Q: The target is a bacterial HPt domain-containing protein.

Target sequence: MSEMTRESVLHDMQEAADRMGLDLEDLQEMIVDVLDDFQEKVKQLQEALNTGDHSTVKAISHDIKGAAANYGLELPSQLASEVEKDFEGQPLEAAKKLVAVVETLCGLNLDQE

Starting nanobody sequence: QVQLVESGGGLVQAGGSLRLSCAASGFISDNAFYHWYRQAPGKEREWVAAIIPSLDITHYADSVKGRFTISRDNAKNTVYLQMNSLKPEDTAVYYCNVVGDDDDDIFGQYWGQGTQVTVSA

A: All structures and binding effects discussed here are computed predictions, not experimental findings.

Q: The first trial is His35→Arg + Asp105→Leu. In the binder, CDR1's His35 grazes target Met20, and CDR3's Asp105 has no steady contact. How does this stack up against the starting design?

A: Behind it in predicted binding, so the start remains our reference, the design to beat. The variant has no reliable pose to explain why.

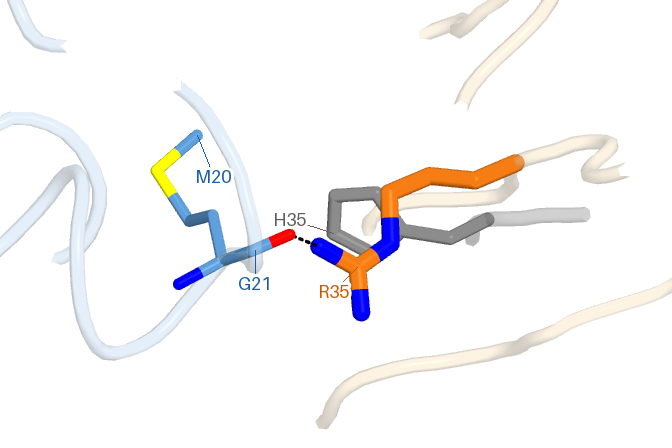
His35→Arg near target Met20 and Gly21, with the old side chain gray, the new one orange and target residues blue. Only one of the repeated predictions is pictured each time, with dashes for its possible hydrogen bonds; the text counts only contacts that most of the models share.

Q: Binder Phe33 rests against target Met20, Ala67, Asn70 and Tyr71, and CDR2's Ile52 also meets Tyr71. Briefly: Phe33→Thr + His35→Lys + Ile52→Tyr and binding?

A: The combination is predicted to impair it. The new contacts are uncertain, and no single change can be blamed.

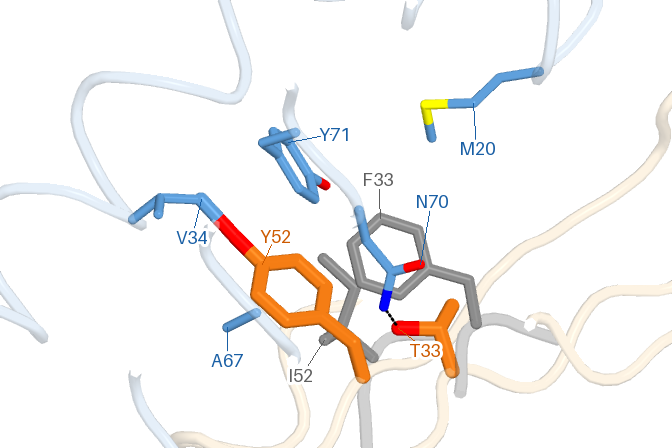
Phe33→Thr + Ile52→Tyr near target Met20, Asn70 and Tyr71.

Q: In CDR2, Ala50 brushes target Met30, Leu55 meets target Asp37, Lys41 and Ala67, and His59 meets target Glu29 and Met30. What would you expect from Ala50→Met + Leu55→Lys + His59→Trp?

A: Expect weaker binding. No clear pose emerges, though a lysine near target Lys41 might be repelled.

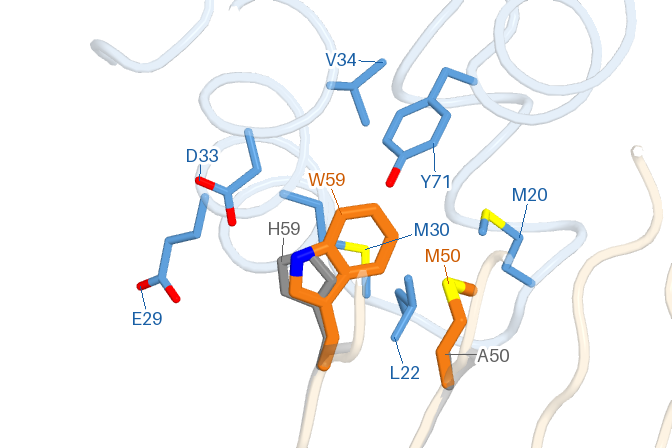
His59→Trp + Ala50→Met, overlaid on the reference pose, near target Glu29 and Met30.

Q: Binder Ser54 sits against target Asp63, while Val99 in CDR3 skims target Asn70. Would Ser54→Leu + Val99→Ile lose grip?

A: Yes, its predicted grip loosens. Its placement is unresolved, but greasy leucine may suit the charged Asp63 less than serine does.

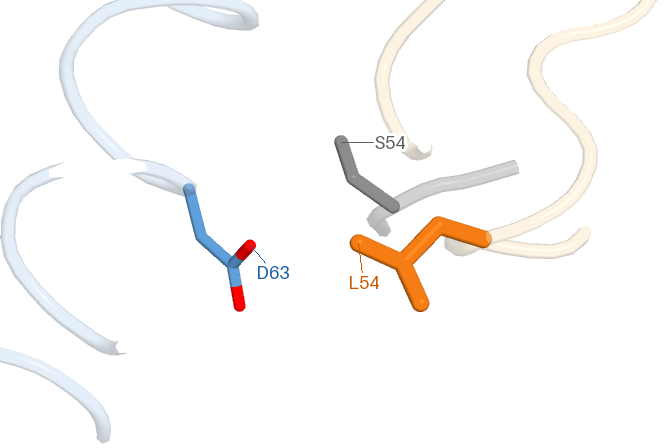
Ser54→Leu beside target Asp63.

Q: Does Phe33→Tyr + Leu55→Phe weaken binding? Both original residues touch target Ala67.

A: Yes, in the prediction, which gives no dependable pose. Both side chains grow, so crowding is one possibility.

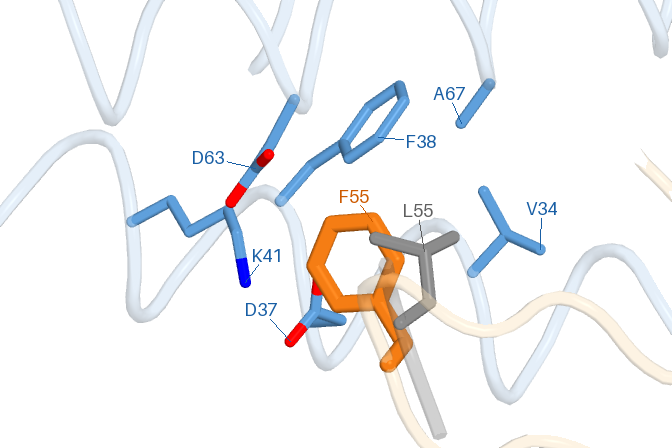
Leu55→Phe, overlaid on the reference pose, near target Asp37, Phe38 and Lys41.

Q: In CDR1, Ser29 has no steady partner, while Asn31 lies against target His62 and Gly66 and hydrogen-bonds to the His62 backbone. How does Ser29→Asn + Asn31→Ile compare with the reference?

A: It is predicted to fall behind. The geometry is uncertain, but isoleucine's side chain cannot supply that hydrogen bond.

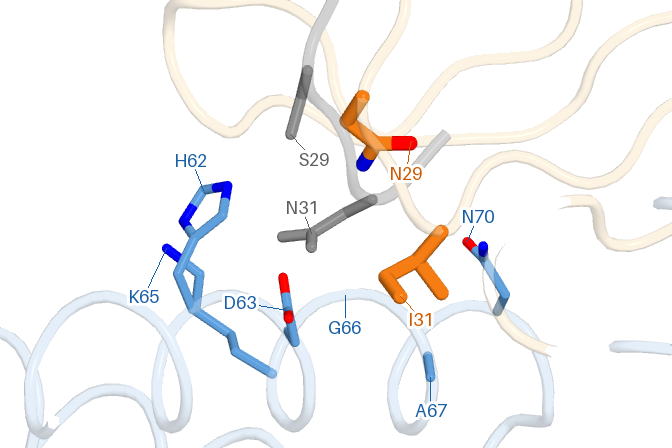
Asn31→Ile + Ser29→Asn near target His62, Gly66 and Asn70.

Q: Asn31→Thr + Ile57→Phe + His59→Leu alters contacts with target His62, Val34 and Met30, respectively. Its effect on binding?

A: A predicted impairment, with no trustworthy pose. Threonine may be too short to make asparagine's bond, though the CDR2 changes could matter as much.

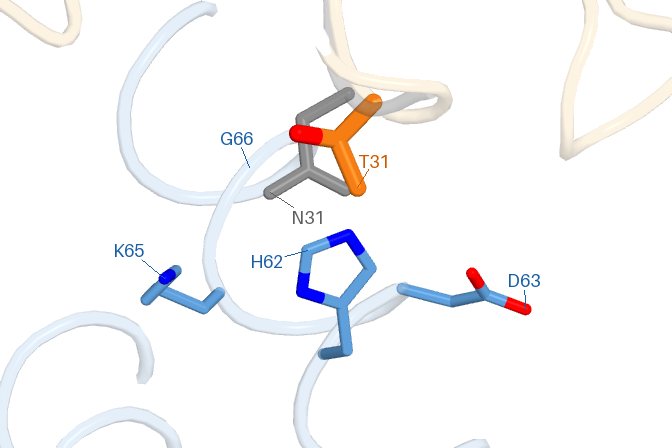
Asn31→Thr, overlaid on the reference pose, near target His62 and Gly66.

Q: What would you expect from Phe33→Val + Gly100→Ser + Phe107→His? Phe33 spans target Met20, Ala67, Asn70 and Tyr71; in CDR3, Gly100 grazes target Asn70 and Phe107 leans on target Arg19.

A: Expect much stronger binding; this becomes the reference. Val33 keeps only Asn70, Ser100 has no steady contact, and His107 just brushes Arg19. Elsewhere, binder Asp30 and His35 gain hydrogen bonds to target His62 and Asn70, respectively, and framework Tyr37 settles against target Met20. Removing the ring at 33 may let its neighbors approach, though no change is isolated.

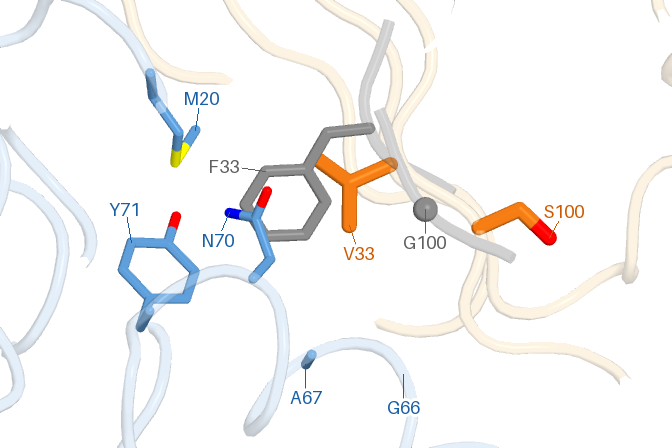
Phe33→Val + Gly100→Ser near target Met20, Asn70 and Tyr71.

Q: Binder Asn31 still bonds to target His62, Leu55 now meets target Asp37, Phe38, Lys41, Asp63 and Ala67, and CDR3's Asp101 touches target Lys65. Would Asn31→Trp + Leu55→Asn + Asp101→Tyr lose grip?

A: Yes, its predicted grip loosens greatly. No pose is convincing, but giving up a hydrogen bond, nonpolar packing and a charge together is plausibly costly.

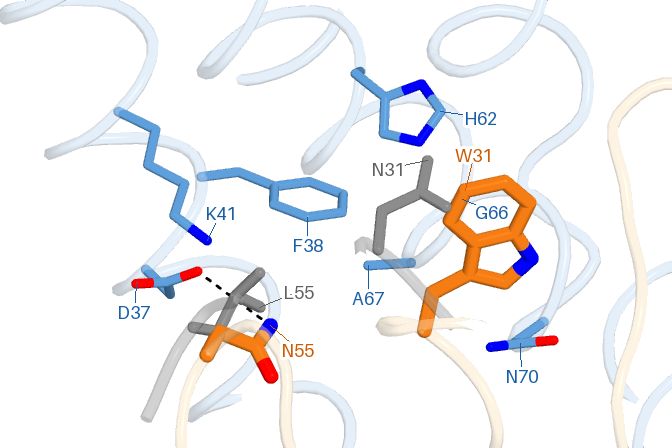
Asn31→Trp + Leu55→Asn near target Phe38, Lys41 and His62.

Q: Does Val33→Thr + Asp101→Glu + Asp102→Gly weaken binding? Val33 touches target Asn70, Asp101 touches target Lys65, and Asp102 has no regular partner.

A: Yes, it is predicted to. Thr33 hydrogen-bonds to Asn70 and meets target Tyr71, but binder His35 loses its Asn70 bond, and neither Glu101 nor Gly102 holds a contact. The new hydroxyl may merely trade one bond for another.

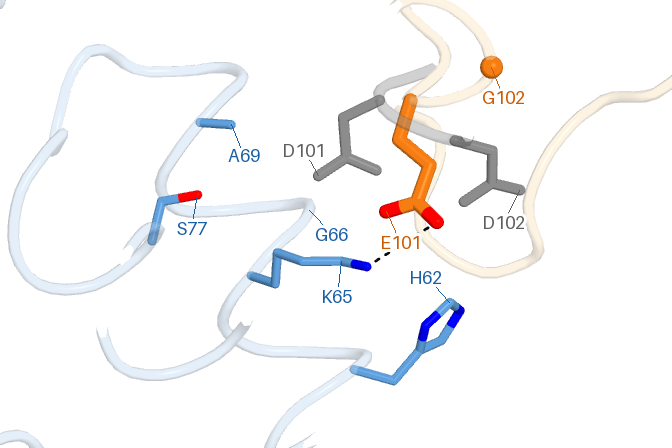
Asp101→Glu + Asp102→Gly near target His62, Lys65 and Ala69.

Q: How does Val33→Leu + Ile57→Val stack up? Val33 rests on target Asn70, and Ile57 on target Asp33 and Val34.

A: Far behind the reference, as modelled. Leu33 meets target Met20 instead, and Val57 keeps only Asp33. Binder Asn31 gains a backbone bond to Asn70, but the binder's Asp30 and His35 bonds vanish. Leucine's bulk may displace CDR1.

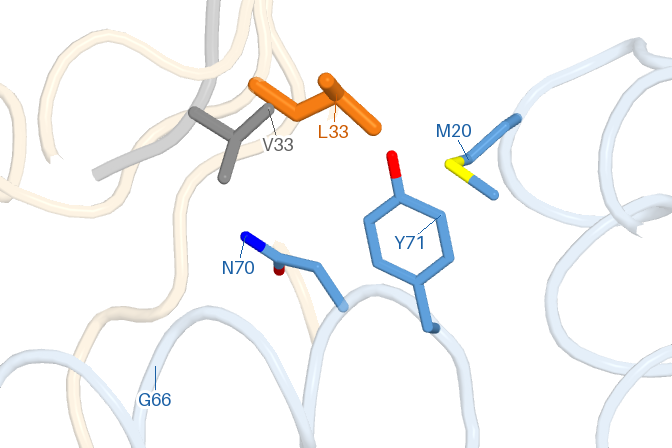
Val33→Leu near target Met20, Asn70 and Tyr71.

Q: Briefly: Leu55→Met + Asp101→Tyr and binding? Leu55 occupies the patch around target Phe38, and Asp101 adjoins target Lys65.

A: Predicted binding suffers badly, with no settled pose. Both trials containing Tyr101 fare poorly, hinting that an acid suits Lys65, but both also replace Leu55.

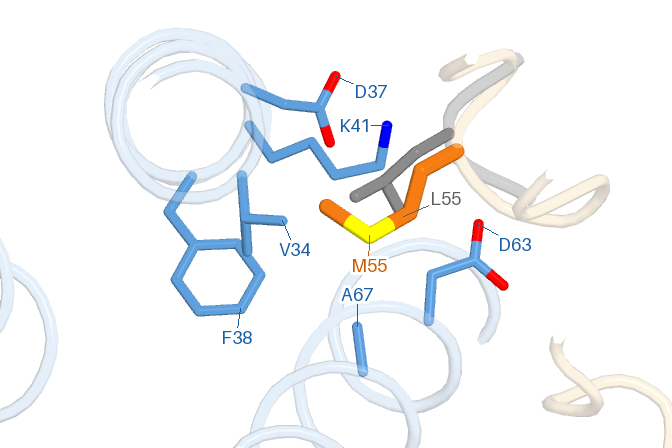
Leu55→Met near target Phe38, Lys41 and Ala67.

Q: In CDR3, neither Ser100 nor Ile106 steadily touches the target. What would you expect from Ser100→Gly + Ile106→Pro?

A: Expect much stronger binding; this is the new reference. The restored Gly100 has no steady contact, and Pro106 only skims target Ala69. However, binder Asp103 gains a salt bridge to target Lys65, and binder Trp47 and His59 reach target Met20 and Tyr71, respectively, while binder Leu55 leaves target Asp63. Flexible glycine and rigid proline may together favor a better-fitting loop shape.

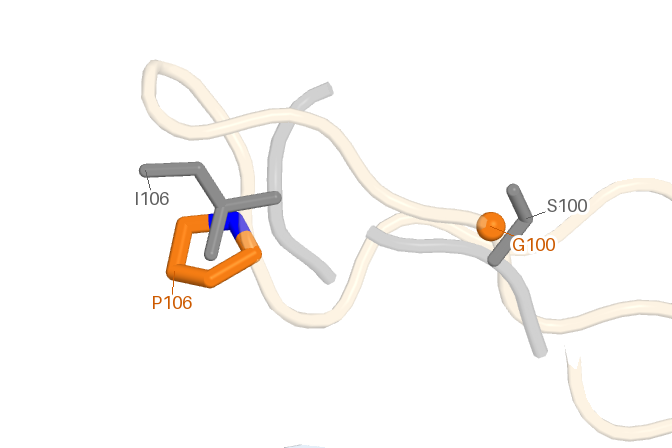
Ile106→Pro + Ser100→Gly, with no target residue close enough to draw.

Q: In this reference, Asp30 bonds to target His62, Ile57 meets target Asp33 and Val34, and His107 hydrogen-bonds to target Arg19 and Glu74. Would Asp30→Ser + Ile57→Lys + His107→Tyr lose grip?

A: Yes, the predicted loss is large. The new contacts cannot be placed, though disturbing bonding or packing in all three loops could account for it.

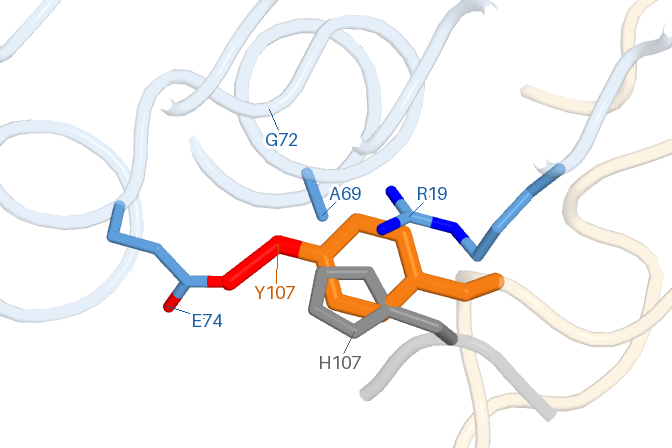
His107→Tyr near target Arg19, Ala69 and Glu74.

Q: Binder His59 hydrogen-bonds to target Asp33, Tyr71 and the Met30 backbone; binder Val33 and, faintly, Val99 touch target Asn70. Does Val33→Pro + His59→Arg + Val99→Ser weaken binding?

A: Yes, sharply, in the prediction. Arg59 forms a salt bridge with target Asp33 but loses Tyr71, Pro33 touches Asn70 and Tyr71, and Ser99 bonds to Asn70. The binder's Asp30 and His35 bonds disappear, suggesting that the new contacts cannot replace the old network.

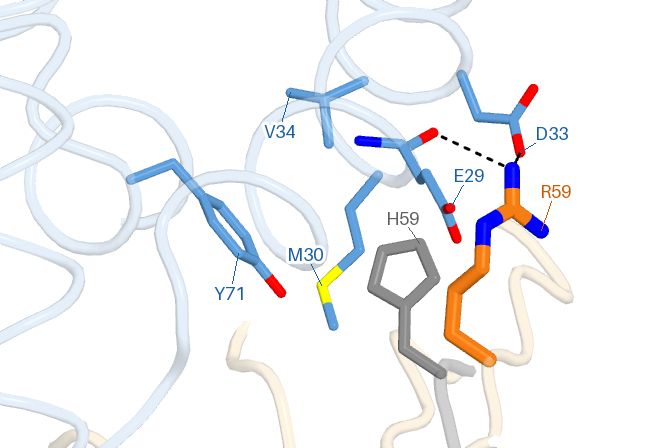
His59→Arg near target Glu29, Met30, Asp33 and Tyr71.

Q: Asp30→Phe + Val33→Ile + Asp101→Glu alters a hydrogen bond to target His62, packing against target Asn70 and a salt bridge to target Lys65. How does it compare?

A: Far behind in predicted binding. The pose shifts: Phe30 grazes target Asp63, Ile33 meets target Tyr71, and Glu101 bonds to His62. Binder Asn31 loses its hold on target His62 and Gly66, which probably contributes.

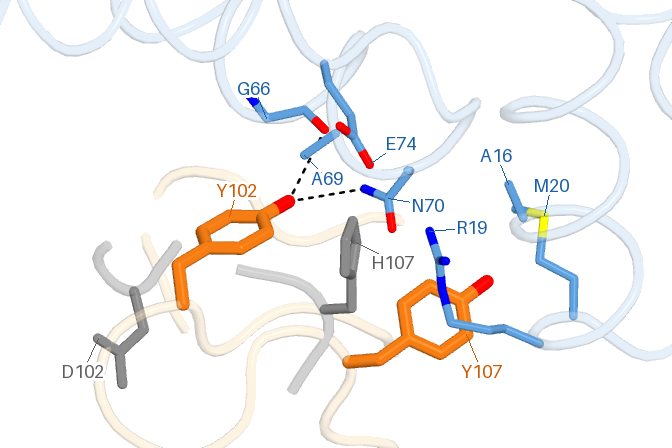
His107→Tyr + Asp102→Tyr near target Arg19, Asn70 and Glu74.

Q: Before that result is carried any further, the trial that precedes it in order is Asp102→Tyr + His107→Tyr, made on the same reference. Asp102 has no steady contact, and His107 bonds to target Arg19 and Glu74. Its effect on binding?

A: A severe predicted impairment, without a reliable pose. Tyrosine may be unable to reproduce histidine's bonds. Neither this variant nor the one carrying Phe30, Ile33 and Glu101 is kept.

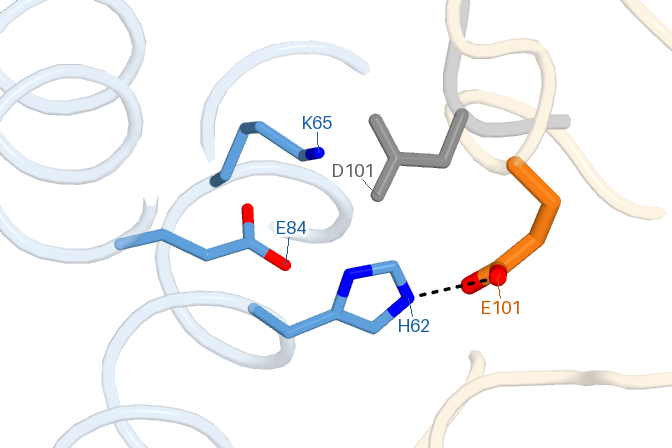
Asp101→Glu near target His62, Lys65 and Glu84.

Q: What would you expect from Ala32→Gly + Ser54→Ile + His107→Tyr? CDR1's Ala32 has no steady partner, Ser54 touches target Asp63, and His107 holds target Arg19 and Glu74.

A: Expect much weaker binding. Gly32 makes no steady contact, and Ile54 only brushes target His62 and Asp63. Tyr107 rests on Arg19 without histidine's hydrogen bonds, a possible factor in every trial containing it. Binder Gln109 gains a bond to the Arg19 backbone, but binder Ser29, His35 and Trp47 lose interactions with target His62, Asn70 and Met20, respectively.

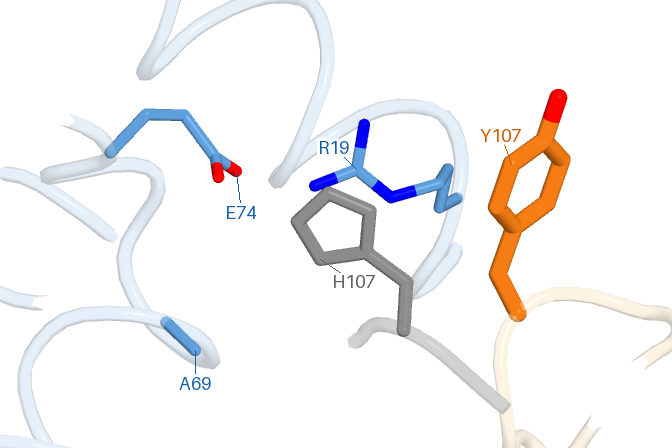
His107→Tyr beside target Arg19, Ala69 and Glu74.

Q: Which design comes out best overall?

A: The one carrying Phe33→Val + Ile106→Pro + Phe107→His, predicted to bind far better than the start.

Final sequence: QVQLVESGGGLVQAGGSLRLSCAASGFISDNAVYHWYRQAPGKEREWVAAIIPSLDITHYADSVKGRFTISRDNAKNTVYLQMNSLKPEDTAVYYCNVVGDDDDDPHGQYWGQGTQVTVSA

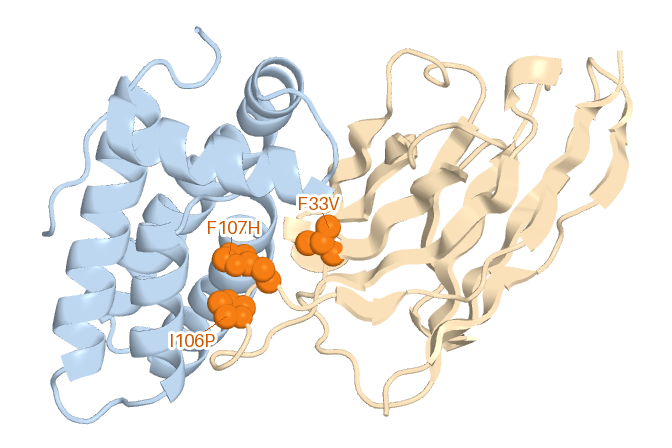
The final complex, with the target pale blue, the binder pale orange and side chains that differ from the start as orange spheres.

Q: What does this target want from a binder?

A: The predictions favor polar CDR1 residues, with Ser29, Asp30 and Asn31 bonding to target His62, and His35 bonding to target Asn70 beside a compact Val33. Framework Tyr37 and Trp47 cover target Met20. In CDR2, they favor aliphatic Ile52, Leu55 and Ile57 against the target helices, a small Ser54, and a hydrogen-bonding His59. In CDR3, they favor Gly100 with Pro106, aspartates at 101 and 103 facing target Lys65, and His107 bridging target Arg19 and Glu74.

They disfavor variants with more bulk at binder positions 33 or 54, tyrosine at 101 or 107, or new contacts gained at the expense of CDR1's hydrogen bonds. Because the changes come in groups, each single-position preference remains an inference.